The target is a stress-response A/B barrel domain-containing protein from Bacteroidia.

Target sequence: MIKHIAMFKFKAFDSAEEKEKYHNRLQNAFDGLEEKIPEIKFLQIGFDQLHSDASFDFIVNVDIENMDALPLYANHPEHLKAVSIVKEMVAERKVIDYEF

Starting binder sequence: SMSPIEKFKERVKDYSPEFQEYAEKLVDILEMYAEEYKDDPEFAEIFENPEFMEWKFETAWENFKQGRPIYSNIDA

Co-folded model of the target and the binder:
């Protein structure tokens, strides 16, 4: 099993309303993604609630079957749709991948 | 004119035999998904996007130079 974790810091939003709309779009894009992509064995997203100086804003936590399945996940059209939404506001991204 | 995936394939040929072998799996996956989703306009547009394919190429080349596995930069 491969654990893939991506964390994102977003650009400034013009308003709290624009931020909420964007968060809803992200939630909708990832909701049920594990049902569309067979290689996903676990999926959880999260929005940061602490807002410290060290905090990022959004996390994707996914388990992929194995190393050979990573490019199948990475390039899957349903994943790429979610990526396009993330890219609208991403300012910084960190990622870790490890076998377990 | 060539599709963005076809341009990607042609560009790979200008690189070392090691990179060509390395990139072959990525090309095969992109072509497989483009064919599977050819009748879905939303997803067909992704594979027809030249900026997306350019980013995929540059990421694959950087990963190769750094000795990283073939998986492209997984954005999310």
């Amino acid at each position: 099993m491969i654990k893939h974790i991506a964390m994102f810091k977003f650009k400034a939003f013009d308003s709290a309303e624009e931020k909420e709309k964007y968060h809803n779009r992200l939630q909708n894009a990832f909701d049920g993604l594990e049902e569309k992509i067979p290689e996903i064995k676990f999926l959880q997203i999260g929005f940061d609630q602490l807002h410290s100086d060290a905090s990022f804003d959004f996390i994707v936590n996914v388990d992929i079957e194995n190393m050979d399945a990573l490019p199948l996940y990475a390039n899957h059209p349903e994943h790429l749709k979610a990526v396009s939404i993330v890219k609208e506001m991403v300012a910084e991204r960190k990622v870790i991948d490890y076998e377990f | 004119s060539m599709s963005p995936i076809e341009k990607f394939k042609e560009r790979v040929k200008d690189y070392s035999p090691e990179f060509q072998e390395y990139a072959e799996k990525l090309v095969d996956i992109l072509e497989m998904y483009a064919e599977e989703y050819k009748d879905d306009p939303e997803f067909a547009e992704i594979f027809e996007n030249p900026e997306f394919m350019e980013w995929k190429f540059e990421t694959a080349w950087e990963n190769f130079k750094q000795g990283r596995p073939i998986y492209s930069n997984i954005d999310a």

Every structure and every effect on binding described here comes from computation, not from experiment.

Consider E42Q+F43M, which is predicted to leave binding much as it is. Both positions lie in the binder's helix 3. E42 forms a salt bridge with target K81, whereas the neutral Q42 only grazes that lysine. M43 covers the same target residues as F43, namely P77, E78 and K81. Nearby, binder Y37 gains a hydrogen bond to target H76 and binder I46 reaches target P77, while binder F47 loses target L80. Gains and losses may cancel, and the starting design remains the template, the best design so far on which each step builds.

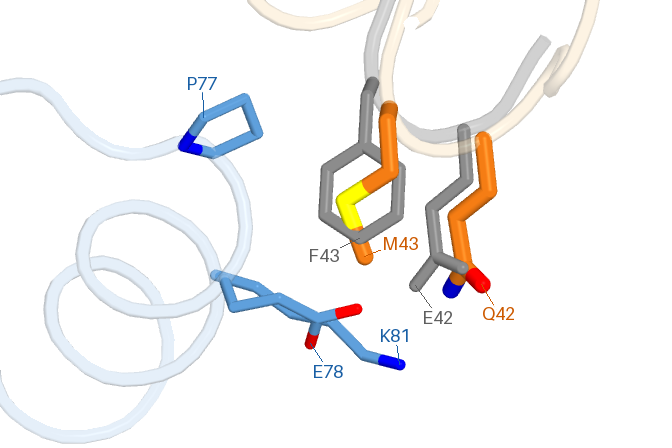
E42Q+F43M beside target P77, E78 and K81, with old side chains in gray, new ones in orange and target residues in blue. Only one of the repeated predictions is pictured each time, with dashes for its possible hydrogen bonds; the description keeps to bonds found in a majority of the models.

If Y33Q+I46V is introduced, the computed verdict for binding is severe impairment. In the template, Y33 of helix 2 lies against target L72, N75, H76 and P77 and hydrogen-bonds to the L72 backbone, while I46 of helix 3 rests on target L80. The variant cannot be placed reliably on the target, so its contacts are unknown. Both substitutions remove nonpolar surface, a plausible cause, but this step cannot divide the blame. Neither is kept.

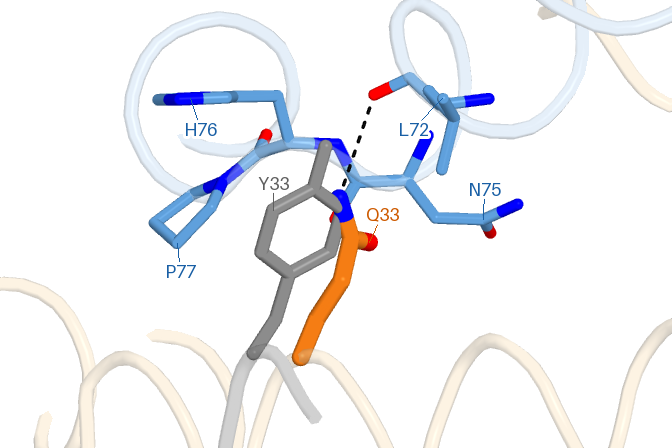
Y33Q shown with target L72, N75, H76 and P77.

Checked in silico, F43N+F47L looks like an upgrade. N43 stays against target P77 and E78 and adds hydrogen bonds to E78 and K81, which a phenylalanine side chain cannot make. L47, also in helix 3, keeps target P77 but gives up L80. Elsewhere, binder Y37 hydrogen-bonds to target H76, and binder I46 and W55 meet target P77 and V83, respectively. An amide probably suits this charged patch, although the gain belongs to the pair. Both substitutions enter the template.

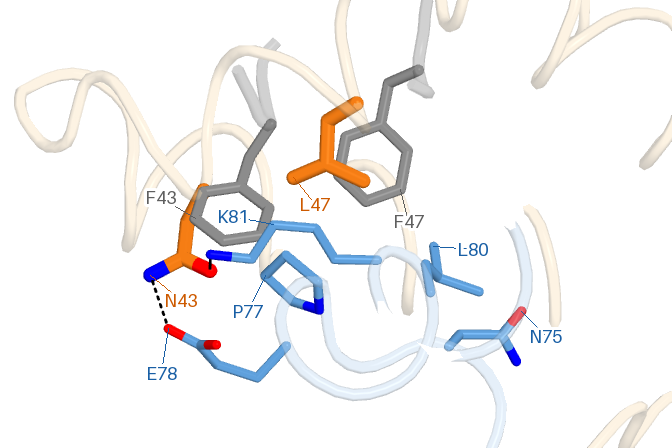
F43N+F47L with target N75, P77, E78, L80 and K81.

As long as Y33D+A76F is included, the binder is expected to fall far short of the template. D33 puts a short, charged side chain where a ring lay against the target. F76 adds bulk at the binder's C-terminus, where alanine hydrogen-bonds through its backbone to target Y73. No trustworthy bound structure emerges, and either change could be responsible. The template stays as it is.

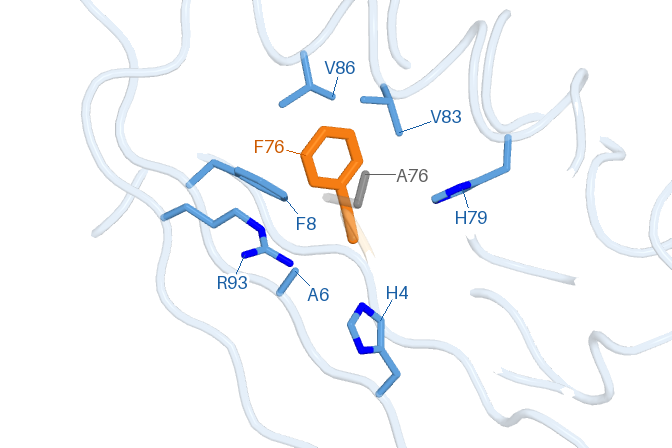
A76F amid target H4, A6, F8, H79, V83, V86 and R93.

Against the target, the modelled Y33K+N43R variant performs far worse than the template. K33 still reaches target H76 and P77, but loses L72 and N75, including the hydrogen bond to the L72 backbone. R43 trades the asparagine's contacts for a salt bridge with target E78 and a backbone hydrogen bond to K81. That charge pairing looks attractive, yet it does not rescue the variant, perhaps because a flexible lysine replaces the tyrosine so poorly. Both substitutions are dropped.

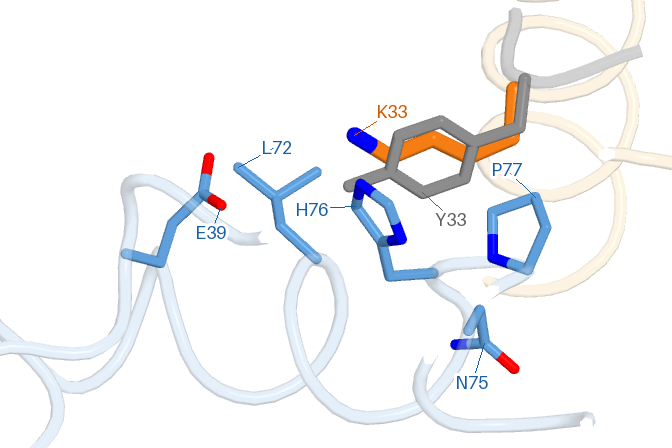
Y33K near target E39, L72, N75, H76 and P77.

Where Y33T is made, the binder's predicted affinity drops steeply. The model finds no dependable way to seat this variant, and here the substitution stands alone. Threonine retains a hydroxyl, but is probably too short to span target L72, N75, H76 and P77 or to reach the L72 backbone. Losing the tyrosine is thus enough for a large setback, which may also account for the earlier variants that lacked it. Y33 stays.

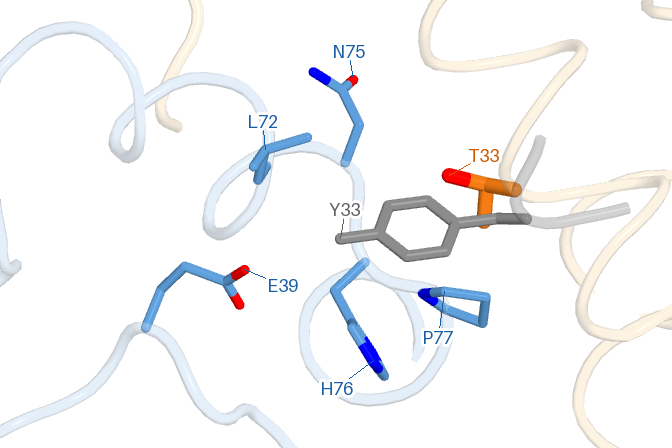
Y33T shown with target E39, L72, N75, H76 and P77.

Consider M2L+K56F, which tends to leave predicted binding unchanged. Position 2, in the N-terminal loop, has no lasting contact with the target as either residue. K56, in helix 4, hydrogen-bonds to target N75 and leans on L80, whereas F56 only brushes them. Binder A44 and I70 pick up target P77 and P71, respectively, while binder L30, Y33 and N43 each give up some contact. These shifts may offset one another, and the pair is not carried forward.

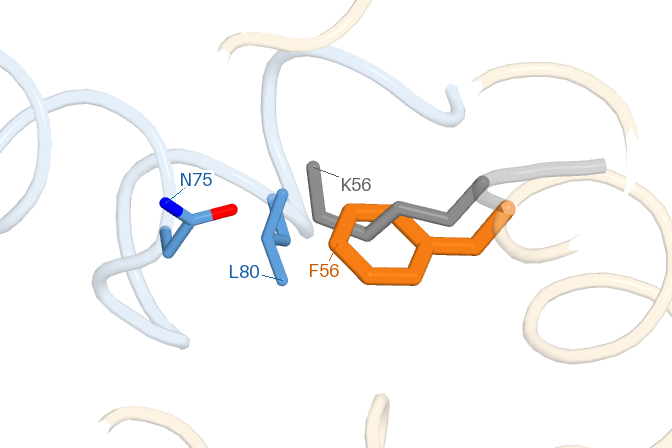
K56F next to target N75 and L80.

If L47S+W55F is introduced, the prediction is weaker binding. L47 sits against target P77, which the small, polar S47 hardly reaches. W55, in helix 4, covers target V83 and K87, while F55 keeps only a glancing contact with K87. New hydrogen bonds from binder K25 to the target D68 backbone and from binder N73 to target R93 do not compensate. Reduced nonpolar coverage is a likely explanation, though neither substitution is tested alone. The template keeps L47 and W55.

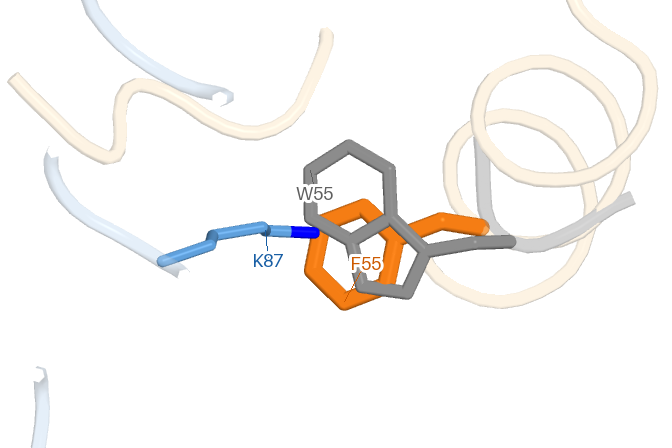
W55F near target K87, with the old binder laid onto the new pose.

Checked computationally, K56A looks like a downgrade. Alanine loses both the hydrogen bond to target N75 and the contact with L80, and binder W55 and N43 come away from target V83 and E78, respectively. Since the variant with F56 also lacks that hydrogen bond and holds level, the bond alone is unlikely to explain the loss. Some side-chain bulk here may help to seat the helix. K56 is retained.

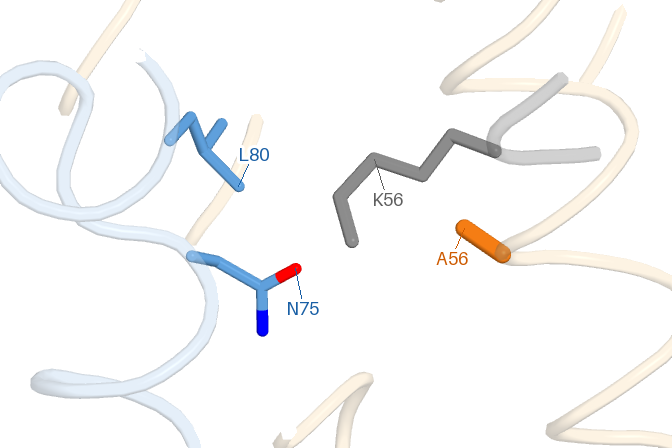
K56A with target N75 and L80.

As long as I46Y is included, the binder is predicted to underperform the template. I46 fits against target P77, L80 and K81. The larger tyrosine keeps L80 and K81 and extends to S84, but leaves P77. Its binder neighbours suffer too, with N43 losing its close fit to target E78, L47 losing P77 and F52 losing S84. The ring seems to disturb a snug arrangement, so the isoleucine stays.

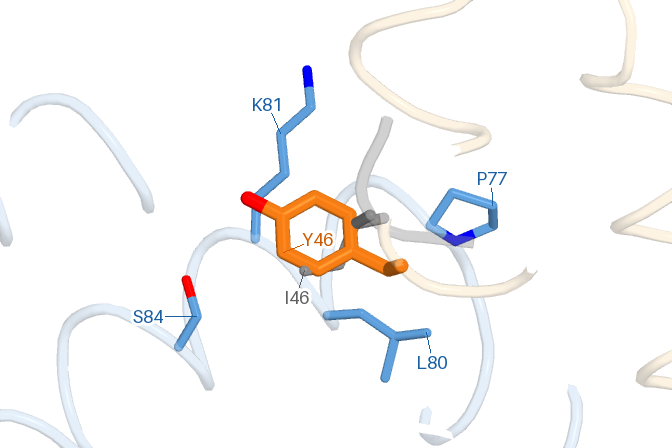
I46Y among target P77, L80, K81 and S84.

Against the target, the D75Y variant performs better than the template in the model. D75, in the binder's C-terminal loop, touches target V83 and makes a backbone hydrogen bond to R93. Its salt bridges to target K87 and R93 in the starting design are already absent from the template. Y75 preserves the existing contacts and spreads across target F8, K87 and R93, while binder A76 also meets F8. The ring probably suits a surface formed by phenylalanine, valine and the hydrocarbon stems of two basic residues. D75Y is carried forward.

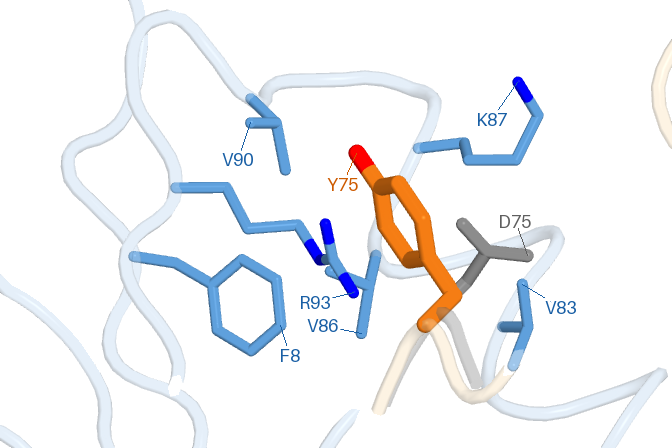
D75Y with target F8, V83, V86, K87, V90 and R93.

Where I74A is made, computed affinity climbs. Binder I74, in the same loop, contacts target H4, L70, Y73 and A74. The alanine keeps only target A74 from that set, but retains the backbone hydrogen bond to R93 and adds one to H4. Farther away, binder K25 and I29 gain contact with target P71 and N75, respectively. A smaller side chain may let the loop's backbone settle closer, which would outweigh the lost nonpolar contact. I74A joins the template.

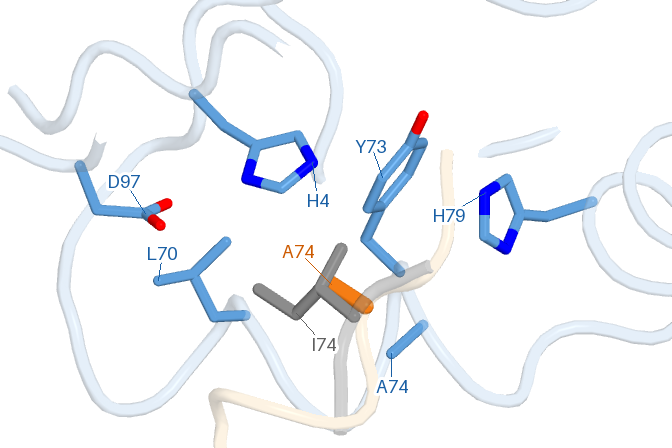
I74A surrounded by target H4, L70, Y73, A74, H79 and D97.

Consider K56L+I70L, which tends to worsen binding in the prediction. L56 cannot form the lysine's hydrogen bond to target N75 and only skims N75 and L80. Loop position 70 is at the fringe of target P71 with either side chain. The binder's tail gains a little contact, but helix 2 loosens, as binder K25 leaves target P71 and binder I29 and L30 leave target N75. The contacts do not show why this pair fares worse than the one containing F56. Neither substitution is adopted.

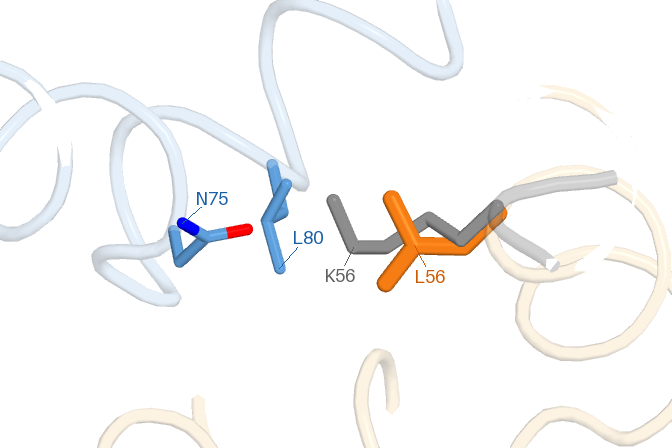
K56L beside target N75 and L80.

If E42D+F52M is introduced, the modelled verdict is improvement. The shorter D42 loses the salt bridge with target K81. M52, in helix 4, keeps target L80 and S84 but gives up the phenylalanine's contacts with V83 and K87. Elsewhere, binder K25 forms a salt bridge with target D68 and binder A76 makes a backbone hydrogen bond to target H79, while a few other contacts lapse. The local losses do not explain the gain, which may come from a subtle repositioning of the binder. The two substitutions pass into the template together.

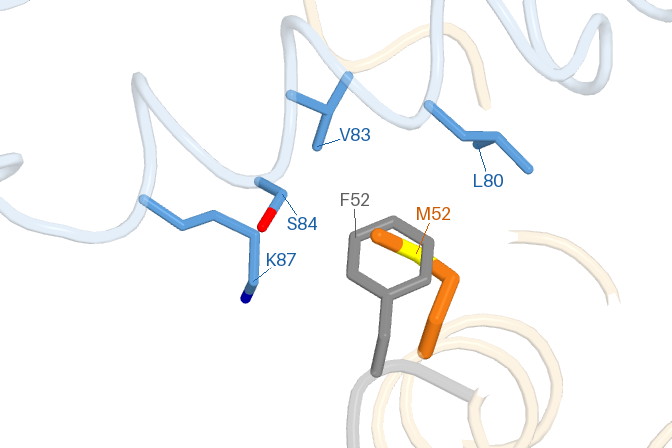
F52M with target L80, V83, S84 and K87.

Checked in silico, Y33Q+M52E looks like a major downgrade. Q33 preserves the hydrogen bond to the target L72 backbone and still touches N75, but no longer covers L72, H76 or P77. E52 exchanges contact with target L80 and S84 for a salt bridge to K87, and the bridge between binder K25 and target D68 disappears. Both substitutions may contribute, but the result suggests that Y33 supplies a broad contact surface as well as a hydrogen bond. The template is unchanged.

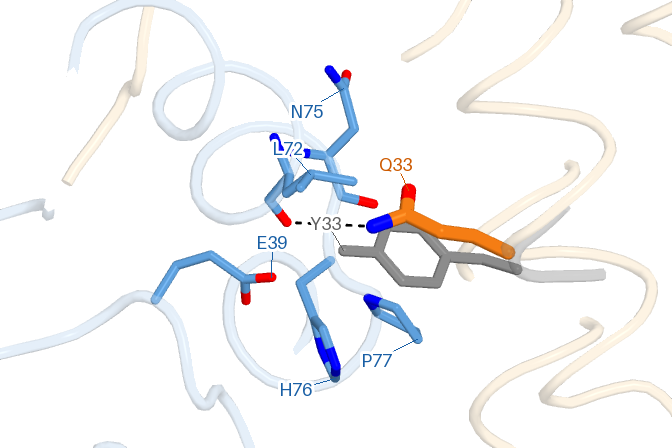
Y33Q near target E39, L72, N75, H76 and P77.

As long as I46F is included, the binder is expected to trail the template by a wide margin. Like the tyrosine before it, F46 touches target L80, K81 and S84 but abandons P77. Binder L47 again loses target P77, and binder N43 loses both its close fit to E78 and its hydrogen bond to K81. New contacts from binder M52 and K56 do not make up for this. Both aromatic residues seem too bulky for this position, and I46 stays.

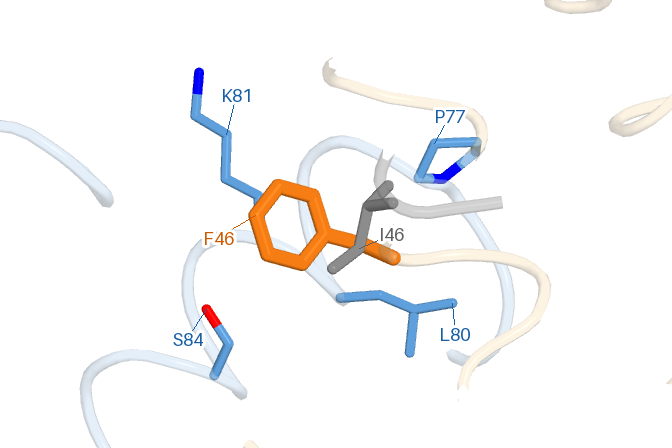
I46F among target P77, L80, K81 and S84.

The best design overall carries E42D+F43N+F47L+F52M+I74A+D75Y. It has a confidently modelled interface and is predicted to bind far better than the starting design.

Final binder sequence: SMSPIEKFKERVKDYSPEFQEYAEKLVDILEMYAEEYKDDPDNAEILENPEMMEWKFETAWENFKQGRPIYSNAYA

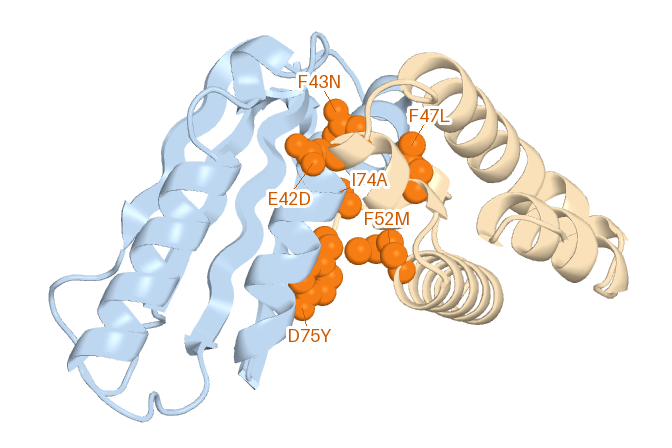
The whole final complex, with the target in pale blue, the binder in pale orange and the side chains that differ from the start as orange spheres.

The predictions favor a binder that closely covers the target's largely helical stretch from P71 to K87. Binder position 33 calls for tyrosine, lying across target L72, N75, H76 and P77 and bonding to the L72 backbone. Position 46 favors the compact, branched isoleucine against target P77, L80 and K81. The best-scoring combination also has a polar N43 facing target E78 and K81, nonpolar L47, M52 and W55 along the same face, and K56 reaching target N75. In the binder's tail, the models prefer a small residue at 74 and a tyrosine at 75 that covers target F8, V83, K87 and R93.

The predictions argue against replacing Y33, putting an aromatic ring at 46, cutting 56 back to alanine, or shrinking 47 and 55 together. They also give little reason to pursue salt bridges at the expense of fit, since the bridge from position 42 appears dispensable and new ones from 43 and 52 do not rescue variants that lack Y33.